User: The target is yeast actin-related protein 2/3 complex subunit 5: MEDWRRIDIDAYDPDRGLTEEDLRPAAAPVTSQEVSTKAQQVRTLSGRGSFGDSLAYALTDPPYGADEGSKALYLSSVLEALQGVKQSEIPEVVKSLDRDQQDALIKVIYRGMETKDGQKQGGLLLSWFDKTIEVTGNGPIVRYMSDKRVL

The starting binder is a nanobody: QVQLVESGGGLVQPGGSLRLSCAASGFTIEAYSMGWFRQDPGKEREFVAALDPGSGSTAYADSVKGRFTISRDNAKNTLYLQMNNPKPEDTAVYYCARSNRSRGIYSAEEYNYWGQGTQVTVSS

Predicted starting complex, target first:
Amino acid sequence: MEDWRRIDIDAYDPDRGLTEEDLRPAAAPVTSQEVSTKAQQVRTLSGRGSFGDSLAYALTDPPYGADEGSKALYLSSVLEALQGVKQSEIPEVVKSLDRDQQDALIKVIYRGMETKDGQKQGGLLLSWFDKTIEVTGNGPIVRYMSDKRVL
Amino acid sequence: QVQLVESGGGLVQPGGSLRLSCAASGFTIEAYSMGWFRQDPGKEREFVAALDPGSGSTAYADSVKGRFTISRDNAKNTLYLQMNNPKPEDTAVYYCARSNRSRGIYSAEEYNYWGQGTQVTVSS
Repeated sequence: MEDWRRIDIDAYDPDRGLTEEDLRPAAAPVTSQEVSTKAQQVRTLSGRGSFGDSLAYALTDPPYGADEGSKALYLSSVLEALQGVKQSEIPEVVKSLDRDQQDALIKVIYRGMETKDGQKQGGLLLSWFDKTIEVTGNGPIVRYMSDKRVL
Repeated sequence: QVQLVESGGGLVQPGGSLRLSCAASGFTIEAYSMGWFRQDPGKEREFVAALDPGSGSTAYADSVKGRFTISRDNAKNTLYLQMNNPKPEDTAVYYCARSNRSRGIYSAEEYNYWGQGTQVTVSS
């Protein structure tokens, strides 16, 4: 296993000049197959009624570096999982998520409000937004505004 | 409550086999990265094997590759470590662990939940 600290040390390659990619916020590349597999697993967990675990899985390492079609597939699977959680259980599900997962949840909610499929479920997304902020406060919103990784 | 309970440890002869089990409760095992670590007294926990969520991709420490196999049974919500051809240097307390990350994690610091451990002793 490579030391994770070496990734920071080796981030610059002196034989390679600055490129367009070097000037953009970095997101780890994700293949369409990887996203399809992740979305399928989210649906499998949701199909078993394990919606909290489905969301925890979905919100871990979101596919920020994926193409737009793959992101739409991913978002569809997450929206389905959100539907499965009873309104009274949302606060406990949010509390069970770590900070990175809570930040990802806010991104899913905002992105869903921008899409036609998510807008069909605007009430659900607004409910999740309100209850998430009740648990987390405004921290995830503030971090969302400064985080350039996009779903 | 998240709980991990190891079992199956004990005395085994070199060249034999032993299967460790880790019963998980309070969560769905296939949704998380799961790992096995081991520890000698006075030393840090050493990575043995990890199993990624979903697809179940595996990773192994070089010292156990080809001899140990990590697996899970989703229906029983149980993680396994099959230890074939154990050697005296495999003697340790073995721990089952869960991480919230979705990819293989080699460092014990990335694991959030731990079992109590089960002793494996390989006779000389």

Where does it sit?

Reply: With each chain numbered sequentially, the binder's CDR1 loop meets the target's helical Gln41, Leu45, Arg48, Asp53 and Ala56. CDR2 touches target Tyr57, and CDR3 reaches target Thr60 and Asp61. All structures and outcomes here are computed, not measured, so real binding may differ.

User: The first trial edits the binder with Phe27Leu, Pro53Leu and Arg101Tyr. What happens?

Reply: Pro53 rests against target Tyr57, while Phe27 and Arg101 graze target Asp53 and Thr60, respectively. The result is a large predicted loss, with no reliable placement. Losing proline's rigid ring may matter, but no edit is isolated.

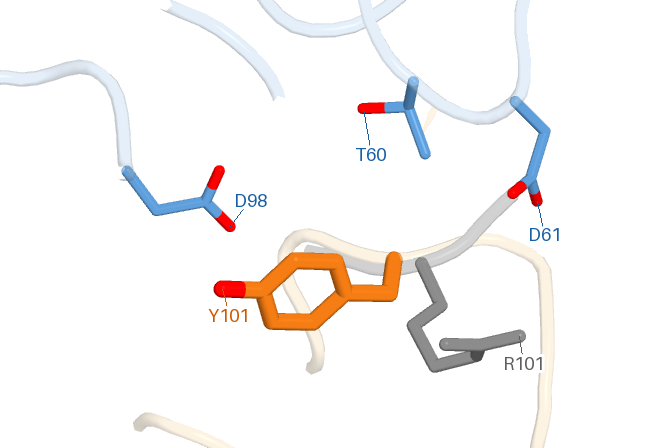
Arg101Tyr is overlaid on the earlier pose near target Thr60, Asp61 and Asp98, with the old side chain gray, the new orange and the target blue. Throughout, dashed lines are the polar contacts of just the one model drawn; some don't hold up in repeat predictions, and the text doesn't count them.

User: What about Ile105Leu and Ser107Arg?

Reply: Neither CDR3 residue has a steady target contact. The pair is predicted to be helpful and becomes the baseline. Neither replacement makes steady contact either, but the binder shifts: its Asn100 now lies against target Asp98 and hydrogen-bonds to target Gln101 and the Ser96 backbone. The benefit seems indirect.

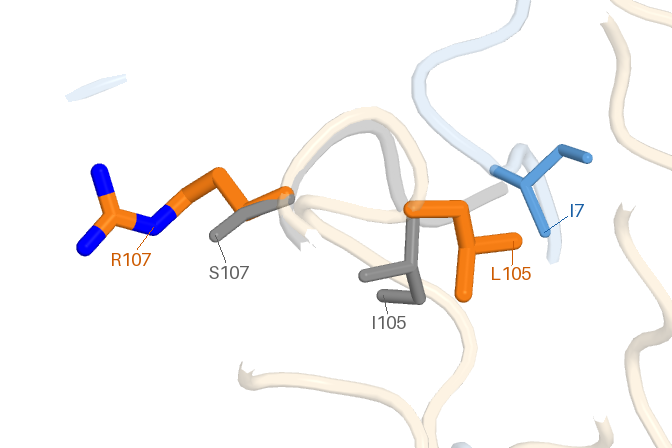
Ile105Leu and Ser107Arg appear near target Ile7, with the old binder overlaid on the new pose.

User: And Pro53Lys with Leu105Ile?

Reply: Pro53 touches target Tyr57, and Leu105 has no steady partner. This variant is far less likely to bind, by the model, and finds no dependable pose. A flexible, charged lysine may replace the ring contact poorly, though the reversal at 105 could contribute.

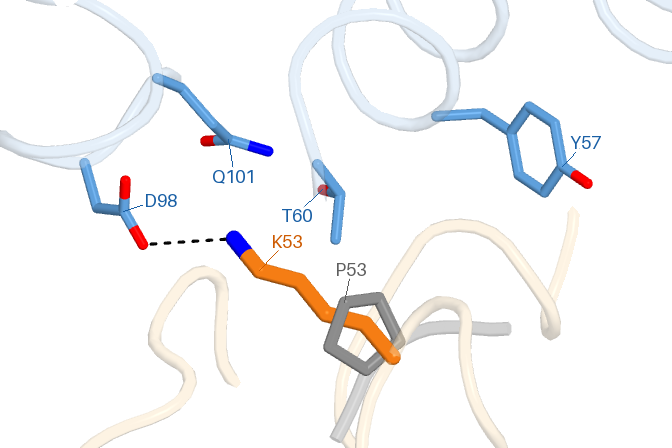
Pro53Lys is shown with target Tyr57, Thr60, Asp98 and Gln101.

User: How do Thr28Ser and Arg101Ser fare?

Reply: Thr28 touches target Leu45 and hydrogen-bonds to target Ser50 and Asp53, while Arg101 forms a salt bridge with target Asp100. The pair is computed to be strongly unfavorable. Ser28 keeps only Asp53, the bridge disappears, and binder Asn100 leaves target Asp98. These losses may add up in this pose.

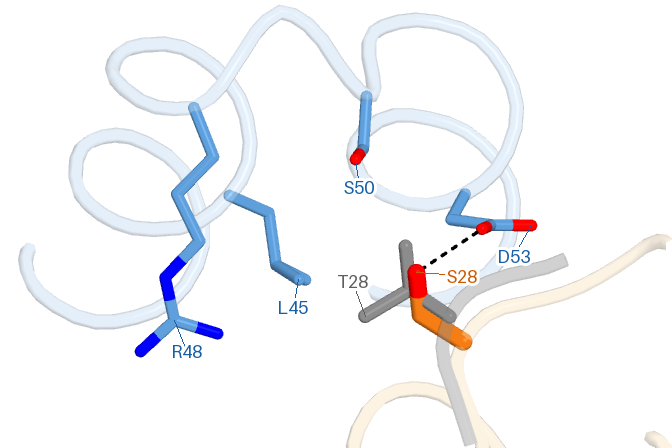
Thr28Ser is shown with target Leu45, Arg48, Ser50 and Asp53.

User: What do Phe27Tyr, Asn100Thr and Ser102Pro do?

Reply: Phe27 brushes target Asp53, Asn100 bonds to target Ser96 and Gln101, and Ser102 bonds to target Asp61. A large predicted loss follows. Tyr27 changes little, Thr100 bonds to target Asp98 instead, and Pro102 touches target Thr60 and Asp61 without a hydrogen bond. Removing the amide and hydroxyl plausibly weakens CDR3's hold.

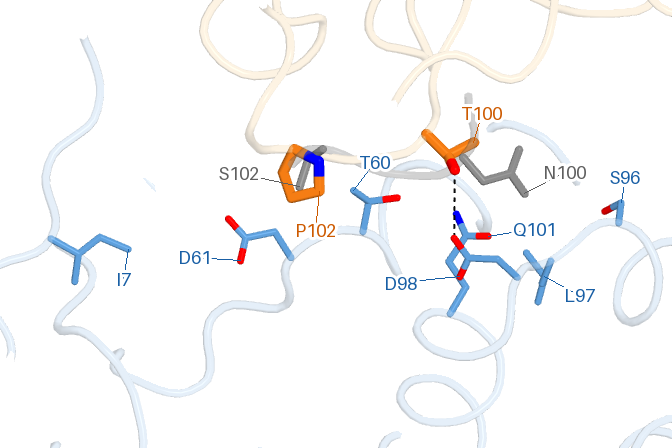
Asn100Thr and Ser102Pro appear with target residues including Asp61, Ser96, Asp98 and Gln101.

User: How about Asp52Ser, Arg107Ser and Glu110Asp?

Reply: None of these residues steadily touches the target. Together the edits are predicted to be very harmful. The replacements make no steady contacts either, but the pose moves and binder Arg101 loses its bridge to target Asp100. The contacts don't reveal which edit is responsible.

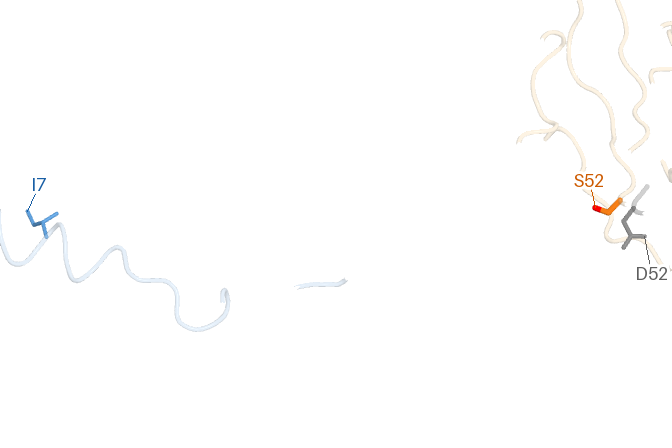
Asp52Ser is shown near target Ile7.

User: What if Thr28Ser comes with Asp52Leu?

Reply: Thr28 contacts target Leu45, Ser50 and Asp53, while Asp52 in CDR2 has no steady partner. This is a predicted gain, and both edits enter the baseline. Ser28 again keeps only Asp53, and Leu52 settles against target Ile9. That hydrophobic contact may help, and serine at 28 is evidently tolerable here.

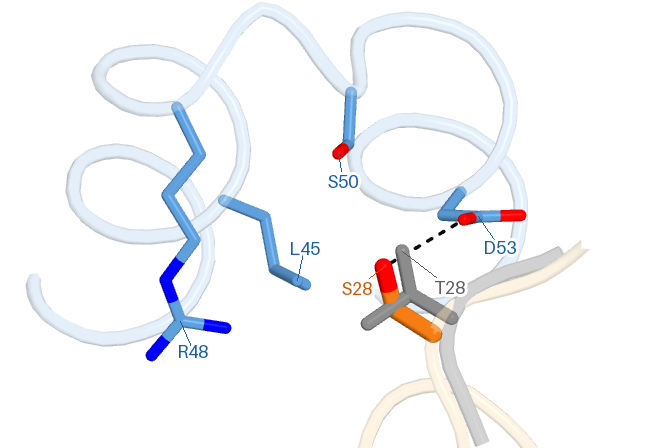
Thr28Ser is shown beside target Leu45, Arg48, Ser50 and Asp53.

User: What comes of Ser55Val and Gly104Arg?

Reply: Ser55 has no steady contact, and Gly104 skims target Asp8. The pair is predicted to be harmless but no better, so the baseline stays. Val55 grazes target Thr37, Arg104 grazes target Thr19 and Glu21, and binder Arg101 loses a bridge to target Asp98. Such light contacts probably add little.

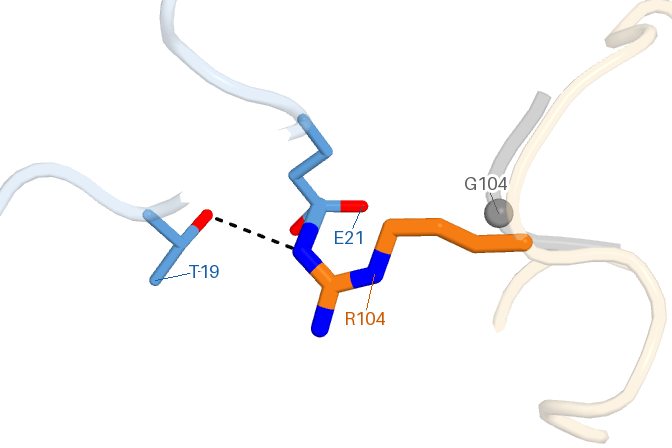
Gly104Arg is shown with target Thr19 and Glu21.

User: And Pro53Asn, Leu105Trp and Arg107Tyr?

Reply: Pro53 lies against target Tyr57, Leu105 now touches target Ile9, and Arg107 has no steady partner. The edits are computed to be highly unfavorable. Asn53 moves to target Thr60, Trp105 loses Ile9, and Tyr107 only brushes target Asp15 through Gly17. Binder Asn100 also loses its hydrogen bonds, so the bulkier loop may be displacing an anchor.

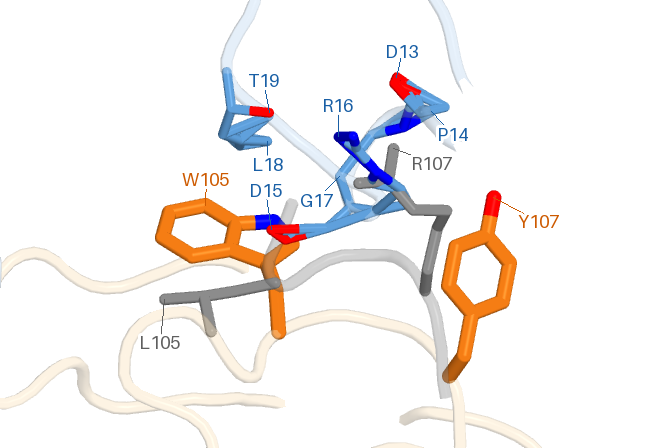
Arg107Tyr and Leu105Trp appear beside target Asp13 through Thr19.

User: What about Ala59Trp and Tyr106His?

Reply: Ala59 touches target Ile9, and Tyr106 grazes target Asp8. The predicted effect is neutral, leaving the baseline in place. Trp59 still touches Ile9, and His106 skims target Leu18. The extra bulk at 59 appears to buy little.

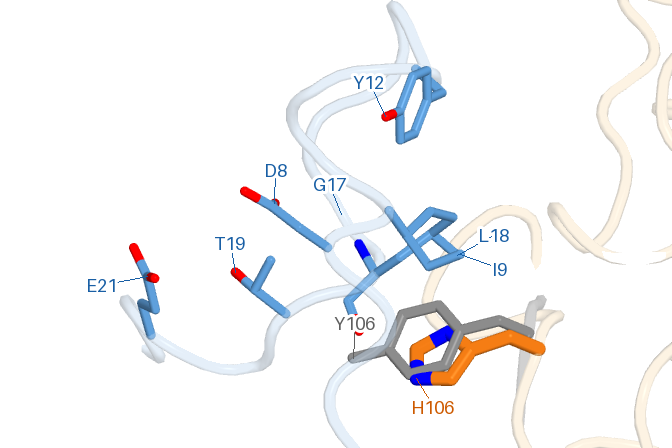
Tyr106His is shown with target residues including Asp8, Ile9 and Leu18.

User: How do Glu30Thr, Tyr32Asn and Leu105Asp turn out?

Reply: Glu30 touches target Leu45 and pairs with target Arg48. Tyr32 bonds to target Asp53 and covers target Ala56, while Leu105 meets target Ile9. The variant is much less likely to bind, by the model, and has no reliable pose. Removing an acid and a ring while putting charge beside a hydrophobic residue offers several possible causes.

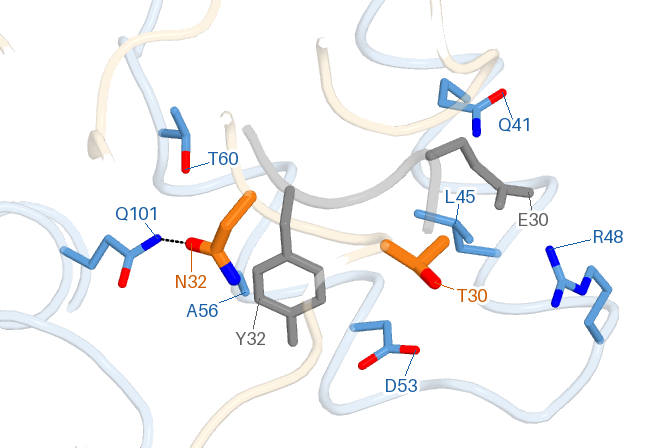
Tyr32Asn and Glu30Thr appear with target residues including Leu45, Arg48, Asp53 and Ala56.

User: And Phe27Lys with Glu30Trp?

Reply: Phe27 only brushes target Asp53, while Glu30 bridges to target Arg48. There is a large predicted loss, without a trustworthy placement. Tryptophan cannot form that salt bridge, and losing Phe27, which commonly supports CDR1 from within, may distort the loop.

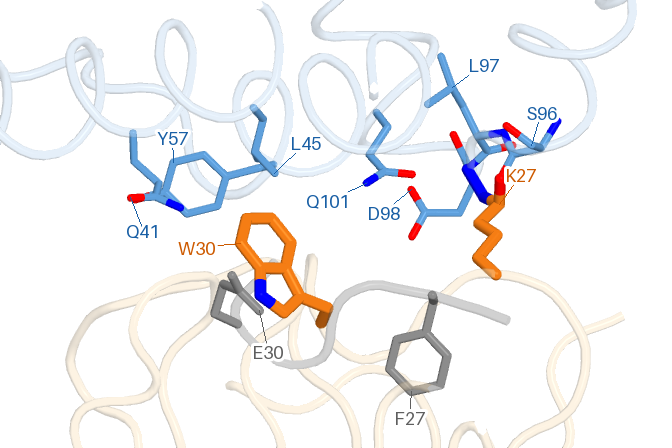
Glu30Trp and Phe27Lys appear with target residues including Gln41, Leu45 and Tyr57.

User: What do Arg101Ser, Gly104Arg and Glu110Val do together?

Reply: Arg101 bridges to target Asp98 and Asp100, Gly104 skims target Asp8, and Glu110 has no steady contact. The combination is computed to be favorable and becomes the baseline. Ser101 gives up both bridges, Val110 makes no steady contact, and Arg104 pairs with target Asp22. Arg104 did not form that bridge earlier, so its value probably depends on the rest of the loop.

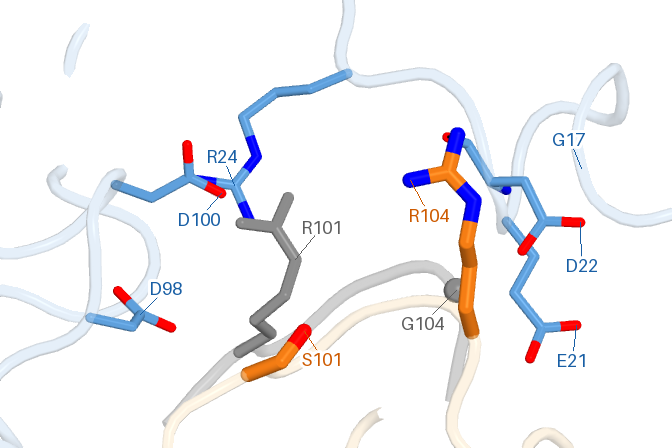
Arg101Ser and Gly104Arg appear with target residues including Asp22, Asp98 and Asp100.

User: What about Glu30Asp and Ala59Gln?

Reply: Glu30 contacts target Leu45 and Arg48, while Ala59 now has no steady partner. The variant is about as likely to bind, by the model, so the baseline stands. Asp30 keeps the Arg48 bridge and trades Leu45 for a hydrogen bond to target Gln41, while Gln59 stays free. Charge seems more important than length at 30.

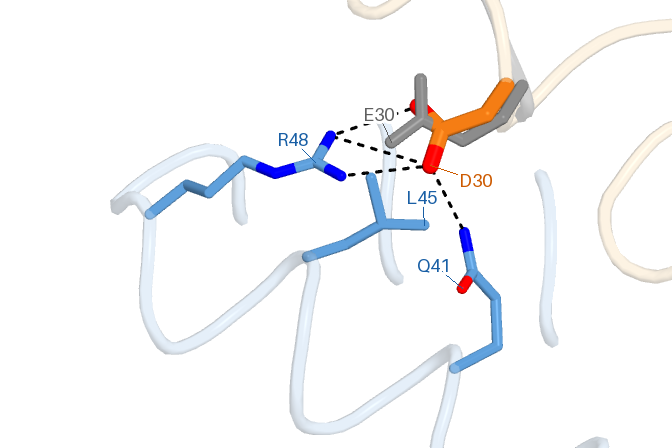
Glu30Asp is shown with target Gln41, Leu45 and Arg48.

User: And Arg103Gln with Arg107Tyr?

Reply: Arg103 sits near target Arg24, a like charge, and Arg107 has no steady contact. The pair is predicted to be harmful. Gln103 just grazes target Asp61, and Tyr107 finds no partner. The contacts don't explain this, though shedding two positive charges near an acidic surface may outweigh any relief from repulsion.

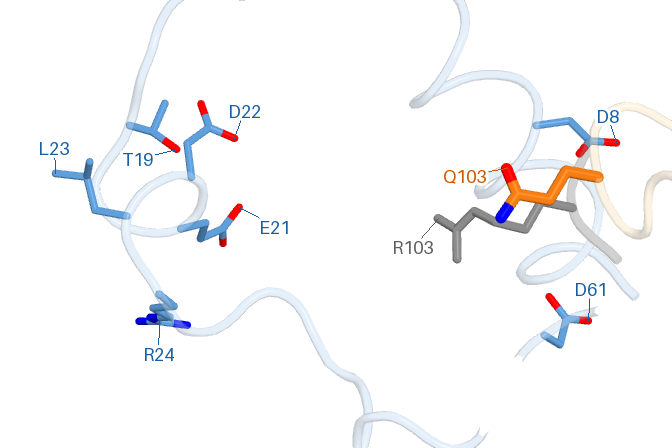
Arg103Gln appears with target residues including Asp22, Arg24 and Asp61.

User: How do Ser28Asp and Asn100Gln fare?

Reply: Ser28 bonds to target Asp53, and Asn100 contacts target Ser96, Asp98 and Gln101. The outcome is a large predicted loss. Asp28 adds contacts with target Leu45, Arg48 and Ser50, and Gln100 keeps both hydrogen bonds but leaves Asp98. Placing an acid beside Asp53 or lengthening the amide may cost more than the new contacts return.

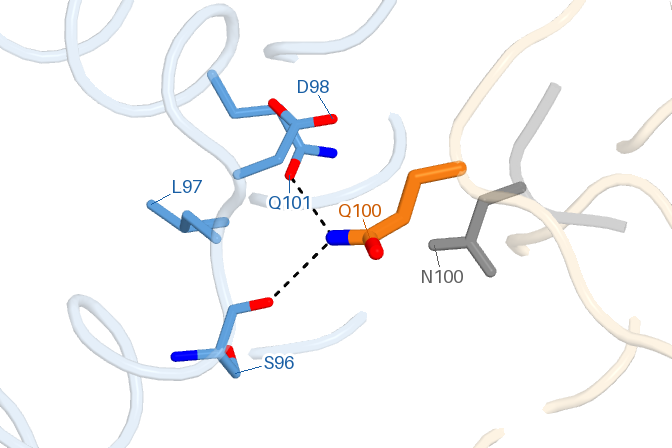
Asn100Gln is shown with target Ser96, Leu97, Asp98 and Gln101.

User: Which design is best overall?

Reply: The one carrying Thr28Ser, Asp52Leu, Arg101Ser, Gly104Arg, Ile105Leu, Ser107Arg and Glu110Val. It has a confidently modelled interface and is a large predicted gain over the start.

Its sequence is: QVQLVESGGGLVQPGGSLRLSCAASGFSIEAYSMGWFRQDPGKEREFVAALLPGSGSTAYADSVKGRFTISRDNAKNTLYLQMNNPKPEDTAVYYCARSNSSRRLYRAEVYNYWGQGTQVTVSS

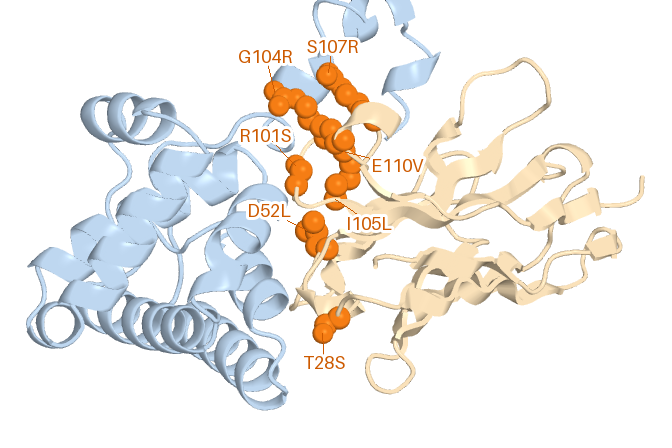
The final complex shows the target in pale blue and the binder in pale orange, with changed side chains as orange spheres.

User: What does this target want from a binder?

Reply: In CDR1, the predictions favor a small hydroxyl at 28 and tyrosine at 32 for target Asp53, plus an acid at 30 for target Arg48. In CDR2, they favor proline at 53 against target Tyr57, with leucine at 52. In CDR3, they favor asparagine at 100 for target Ser96 and Gln101, serine at 102 for target Asp61, and arginine at 104 where it can reach target Asp22.

They disfavor variants that replace binder Phe27, Pro53 or Asn100, remove the acid at 30, or give up Arg107, even though it makes no steady contact. Because every trial combines edits, these preferences remain inferences.